What improves a nanobody against transcription initiation factor IIB

The target is transcription initiation factor IIB from Nitrososphaerota, possibly a single domain of it.

Target sequence: MNIKKGDLAACYRLLVKELDLKIPVVDSVQNVARIASKIGLSEKTKRHAIDILRRAEETKISAGKNPMALAATALYISCVIMGEGHTQRDFAEAANITEVTIRNRYKGLFALIKD

Starting nanobody, numbered sequentially along the chain: QVQLQESGGGLVAAGGSLRLSCAASGNIDSIFAVGWYRQAPGKERELVASIVSSRYIFYADSVKGRFTISRDNAKNTVYLAMASLKPEDTAVYYCAAATFDTIGTSVNDESQYAYWGQGTQVTVSS

Here is the predicted structure of the unmutated complex.
């Protein structure tokens, strides 16, 4: 099934509403959509990354950190978990950040899903 | 720097059940994922199940609905509960760990699991 561009925008708005997202998380969700579009990630990977970012906001782990770096790292973790086979470099390039930046955020975001 | 120890293998009749344990020690905070792999005689090793957390679990199609992977965080132990066992489940079962330093692209990629137990034999009689 091909997803049209209008369908992607509608899905994004539905996810924001359905998850009762706050304004700072809305900015992170927009970054997820941008990065995911460049790479071509599945909807389940995007939803999983958004869930990580929501938890990061709730626990204040995201405070003071680069939203683009958080989005890229959450997507990378989600992609690895979903088995979709993209490298840290793919996410770093799509987000215009370094692989080191992703690795620096990795453990903090992963801690949110270890339960 | 992670050590893994499997236990719980043995001989069981077809249709029976068995629970494997994988106790982790050493630098356990570095673990990203734990997987159970199996290797039958003359076959390549294959992923059976993996766990990142209670919400993020993978099963091979051949074991879905019969096997359950779980984790006891207090004991640093991952379990593989195997039910409705078939002769084709006969294999050496290995516990493996991928860490933040070894995981690359996919939790399902065996090459990203750097730490392995010695294996435990499971034999299912017809």
């Amino acid at each position: 099934m091909n997803i049209k561009k209008g369908d992607l925008a509608a899905c994004y708005r539905l996810l924001v509403k359905e998850l009762d997202l706050k304004i700072p998380v809305v900015d992170s969700v927009q970054n997820v959509a941008r990065i995911a579009s460049k790479i071509g990630l599945s909807e389940k990977t995007k939803r999983h990354a958004i869930d990580i970012l929501r938890r990061a906001e709730e626990t204040k782990i995201s405070a003071g950190k680069n939203p683009m770096a958080l989005a890229a790292t959450a997507l990378y973790i989600s992609c690895v978990i979903m088995g979709e086979g993209h490298t840290q470099r793919d996410f770093a390039e799509a987000a215009n950040i370094t692989e080191v930046t992703i690795r620096n955020r990795y453990k903090g975001l992963f801690a949110l899903i270890k339960d | 720097q992670v050590q893994l120890q499997e236990s719980g293998g043995g001989l069981v009749a077809a249709g029976g059940s068995l629970r494997l344990s994988c106790a982790a020690s050493g630098n356990i905070d570095s673990i990203f994922a734990v997987g159970w792999y199996r290797q039958a005689p003359g076959k390549e090793r294959e992923l059976v199940a993996s766990i990142v957390s209670s919400r993020y679990i993978f099963y091979a199609d051949s074991v879905k609905g019969r096997f359950t992977i779980s984790r006891d965080n207090a004991k640093n132990t991952v379990y593989l509960a195997m039910a409705s066992l078939k002769p084709e489940d006969t294999a050496v079962y290995y516990c493996a760990a991928a860490t933040f330093d070894t995981i690359g692209t996919s939790v399902n990629d065996e090459s990203q699991y750097a730490y392995w137990g010695q294996g435990t034999q499971v034999t299912v009689s017809s």

All structures and binding outcomes here are computed predictions, and none has been measured in an assay.

Q: Does S54R/S111E improve the nanobody's predicted affinity?

A: No, predicted affinity drops relative to the parent, the best design so far. In CDR2, S54 only grazes target D115, whereas R54 forms a salt bridge and a backbone hydrogen bond with it. Position 111 in CDR3 makes no lasting contact either way. Binder F100 gains a backbone hydrogen bond to target Y106, while binder F32 loses its packing there. A new charge pair does not guarantee a better design.

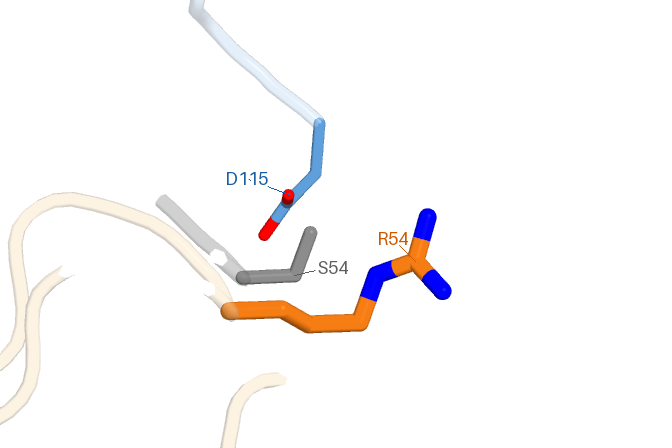
S54R beside target D115, with the old side chain gray, the new one orange and the target's residues blue. Dashes in these pictures mark polar contacts in a single prediction; only those that persist from model to model count as bonds in the text.

Q: Would F100P make the binder better?

A: Probably not; it looks worse. F100 in CDR3 lies against target Y106, K107 and F110, but proline reaches only Y106. Binder I103 also loses target V80 and Y106. The broad ring probably covers this helical surface better, and proline may distort the loop.

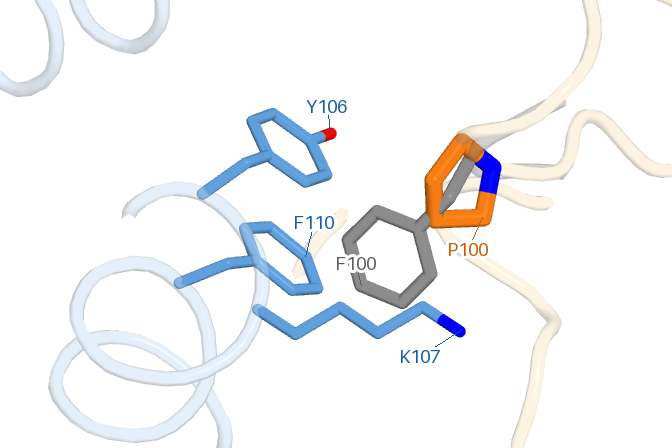
F100P with target Y106, K107 and F110.

Q: Is predicted binding lower or higher after S106G?

A: Lower. Binder S106 in CDR3 rests on target G83, while glycine only brushes G83 and V80. Binder V107 gains packing on target V80, but binder I103 loses target Y106. Serine may provide a close fit that a bare, flexible backbone cannot.

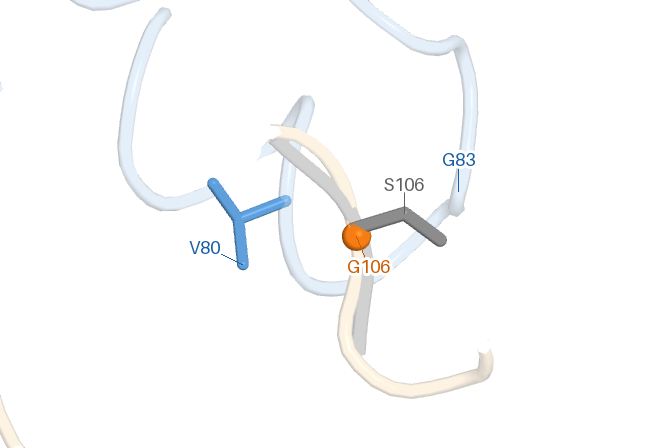
S106G with target V80 and G83.

Q: Would you expect F58N/G104I/V107I to help the binder engage the target?

A: Yes, it should help, and this mutant becomes the parent. In CDR3, I107 keeps valine's backbone hydrogen bond to target V80 and extends its packing from I81 to V80 as well. I104 retains glycine's backbone hydrogen bond to target Y76, though binder I103 loses target Y106. In CDR2, N58 grazes target I81, where phenylalanine had no stable contact. Fuller hydrophobic packing is a plausible explanation, but no single mutation can take the credit.

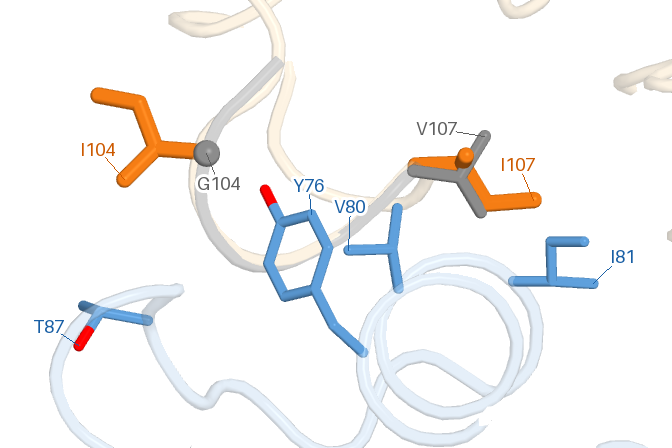
G104I and V107I with target Y76, V80, I81 and T87.

Q: What is F100L/S106K likely to do to binding?

A: Likely diminish it greatly. Of the target residues that F100 covers, leucine keeps Y106 and gives up K107 and F110. Lysine at binder position 106 lies on target G85 instead of G83. Binder F32 and V52 both lose target I81, and binder R55 loses its salt bridge to target D51. The lost coverage echoes F100P, although either mutation could be responsible.

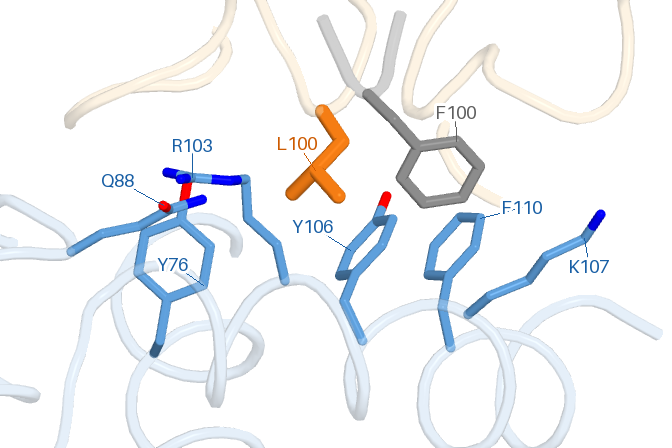
F100L amid target residues including Y106, K107 and F110.

Q: Does S54R/Y56I improve predicted affinity?

A: Yes, predicted affinity improves, and both CDR2 mutations are carried forward. R54 keeps the backbone hydrogen bond to target D115 that serine makes in this parent, but loses serine's other bond to it. I56 still packs against target I81 and I113, without tyrosine's packing and hydrogen bond at H48. The salt bridge from binder R55 to target D51 also disappears. These losses do not explain the gain, though a compact aliphatic side chain may suit the target's isoleucines.

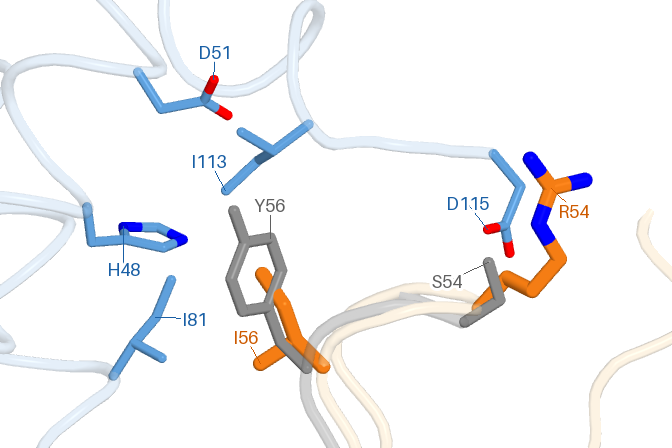
Y56I and S54R with target H48, D51, I81, I113 and D115.

Q: Would S53Y/I107L make the binder better?

A: Probably not; it looks far worse, and the mutant cannot be placed on the target with confidence. In the parent, S53 in CDR2 hydrogen-bonds to the backbone of target I113 and touches K114, while I107 sits on target V80 and I81. Tyrosine may be too bulky, or leucine may branch in the wrong place, but there are no reliable new contacts to check.

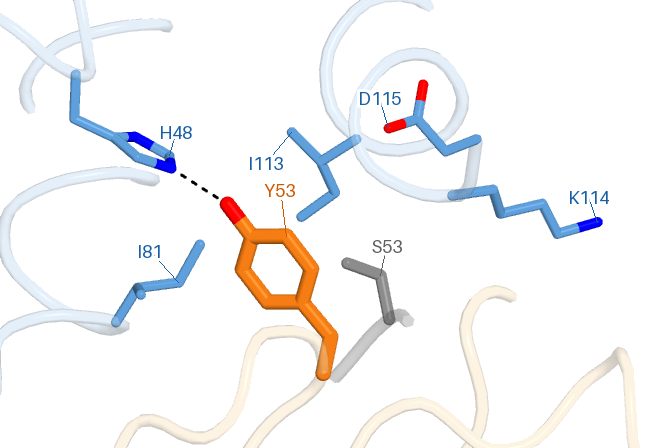
S53Y amid target residues including I113, K114 and D115.

Q: Is predicted binding lower or higher after F32L/I56F?

A: Much lower. F32 in CDR1 spans target V80, I81, Y106 and F110, whereas leucine touches only F110. F56 keeps target I81 and trades I113 for H48 and M82. Binder I103 loses target V80. Shrinking the ring at the heart of this hydrophobic patch is a likely cost, though it is not tested alone.

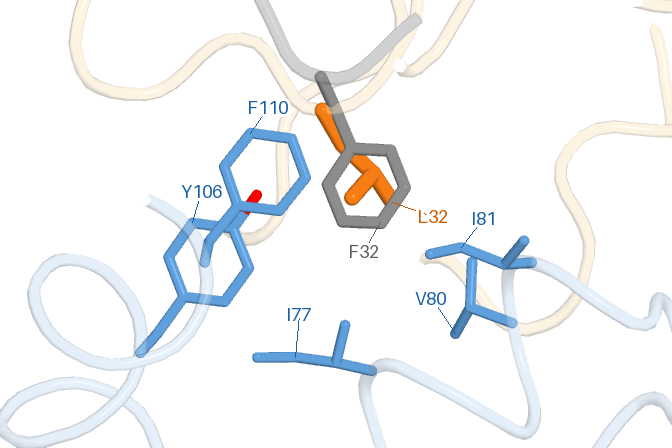
F32L with target I77, V80, I81, Y106 and F110.

Q: Would you expect D29S/I56Y/I107V to help engagement?

A: No, it should hinder engagement severely. S29 in CDR1 skims target K114, where aspartate had no lasting contact. Y56 adds packing on target H48, V107 keeps isoleucine's contacts, and binder R55 regains its salt bridge to target D51. The contacts leave the drop unexplained, but the mutant does undo a mutation from each earlier improvement.

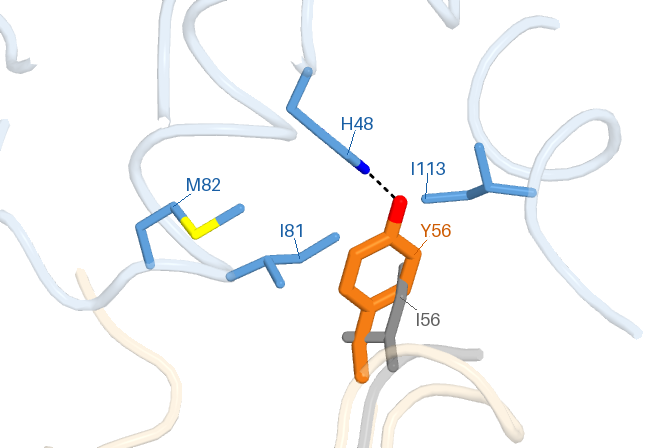
I56Y with target H48, I81, M82 and I113.

Q: What is I56R/F100M/T105N likely to do to binding?

A: Likely weaken it sharply. R56 hydrogen-bonds to target H48 and keeps I81 but loses I113. M100 reaches the same target residues as phenylalanine. In CDR3, T105 lies along target G85, H86 and T87, while asparagine keeps only T87. A charge beside hydrophobic residues and reduced contact with the target loop may both contribute.

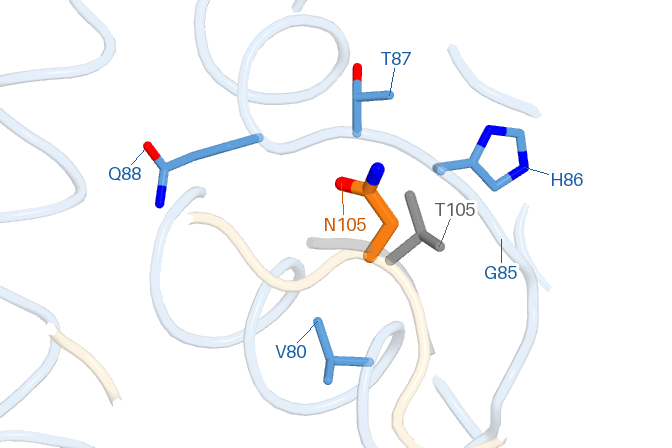
T105N amid target residues including G85, H86 and T87.

Q: Does I56Y/S111G improve predicted affinity?

A: No, predicted affinity falls. Y56 keeps target I81 and I113, adds packing on H48 and M82, and hydrogen-bonds to H48. Binder position 111 stays out of steady contact. The extra contacts bring no net benefit, which fits a preference for isoleucine at 56, although glycine could be loosening CDR3.

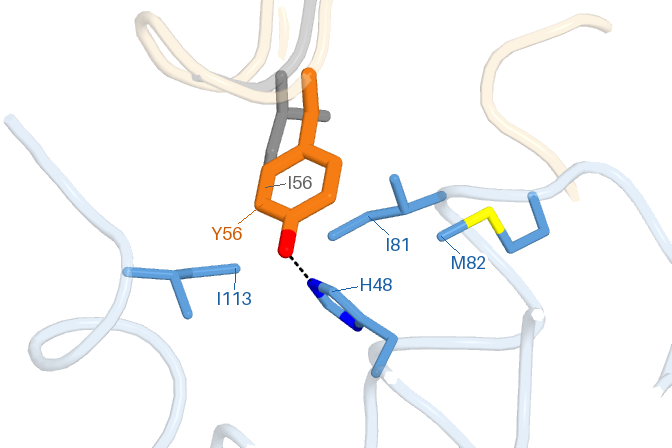
I56Y with target H48, I81, M82 and I113.

Q: Would E110A make the binder better?

A: Probably not; it looks worse. Neither glutamate nor alanine at this CDR3 position makes a stable target contact, so any effect is presumably indirect, perhaps through loop shape or overall charge.

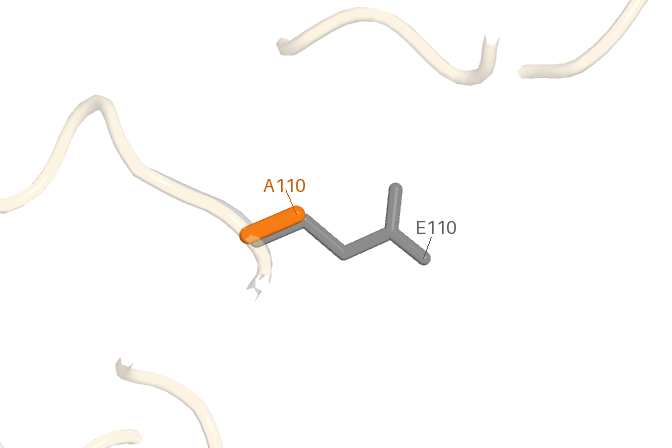
E110A, with no target residue near enough to be drawn.

Q: Is predicted binding lower or higher after V52M/S106F?

A: Far lower, and no dependable binding arrangement emerges. In the parent, V52 in CDR2 fits against target I81 and F110, and binder S106 against target G83. Both replacements are larger, so crowding is possible, but the responsible site is unknown.

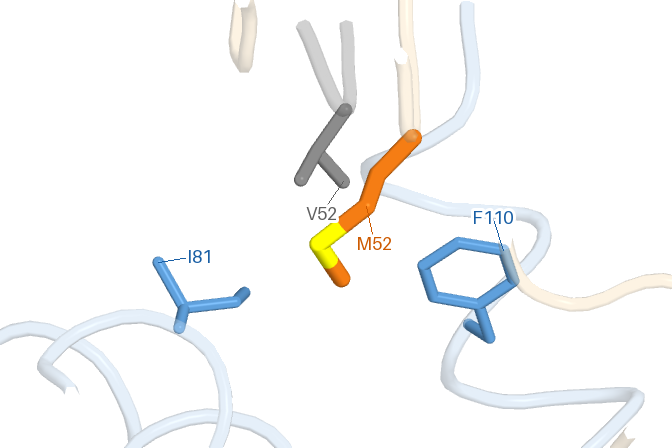
V52M with target I81 and F110.

Q: Would you expect S53I/N108S to help engagement?

A: No, it should hinder engagement considerably. I53 touches target I113 but cannot make serine's hydrogen bond to its backbone, and it loses K114. In CDR3, S108 gives up asparagine's faint contact with target G83. The nanobody shifts: its I56 gains target M82 and its F100 gains target I113 and K114, while its F32 loses target V80 and Y106 and its V52 loses target F110. Serine's hydrogen bond may help hold the binder in register.

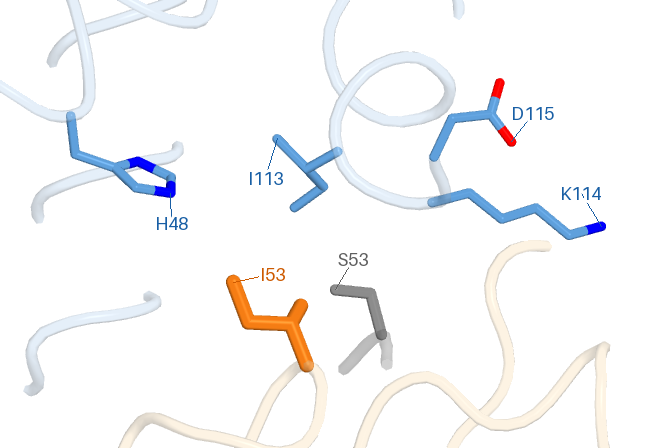
S53I with target H48, I113, K114 and D115.

Q: What is N108F likely to do to binding?

A: Likely enhance it, and the mutation is kept. Asparagine hardly reaches target G83, whereas phenylalanine packs against both M82 and G83. The ring probably extends the hydrophobic interface over the end of the target helix, and as the only mutation it earns the credit.

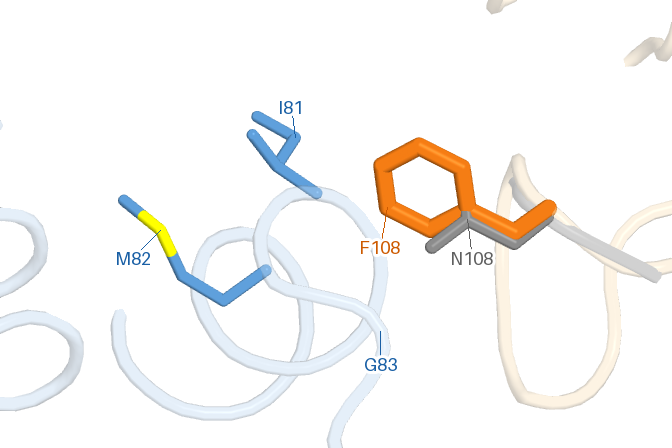
N108F with target I81, M82 and G83.

The best design overall carries S54R/Y56I/F58N/G104I/V107I/N108F. It is predicted to bind far better than the starting nanobody, with a confidently modelled interface.

Final sequence: QVQLQESGGGLVAAGGSLRLSCAASGNIDSIFAVGWYRQAPGKERELVASIVSRRIINYADSVKGRFTISRDNAKNTVYLAMASLKPEDTAVYYCAAATFDTIITSIFDESQYAYWGQGTQVTVSS

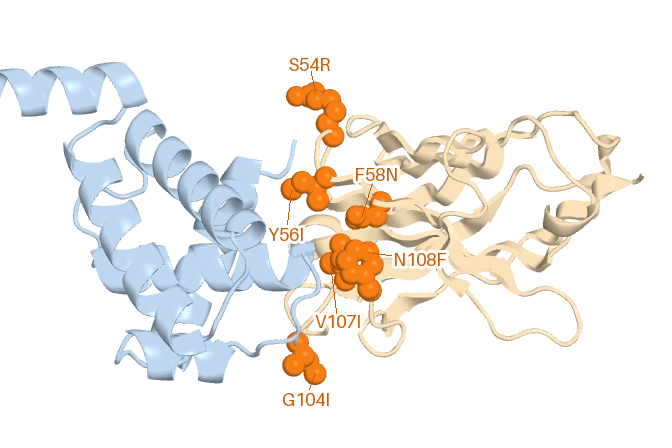
The final complex, with the target pale blue, the binder pale orange and the side chains that differ from the start as orange spheres.

The predictions favor hydrophobic coverage of target V80, I81, Y106, F110 and I113. On the binder, that means aromatic rings at F32 and F100 and branched aliphatic side chains at V52, I56, I103 and I107, with F108 extending the surface to target M82 and G83. The evidence is most direct for F100 and F108, since the other preferences come from combined mutations or contacts alone.

Around this core, the favored design uses a small hydroxyl at S53 to bond to the backbone of target I113, threonine at 105 along target G85 to T87, and serine at 106. Backbone hydrogen bonds join binder R54, I104 and I107 to target D115, Y76 and V80 respectively, and framework R71 forms a salt bridge with target D115.

The predictions argue against replacing the rings at binder positions 32 and 100, enlarging 52 or 53, or substituting S106. They give no reason to chase target H48 or D51 at the expense of I56, and they caution against treating binder E110 as dispensable just because it makes no steady contact.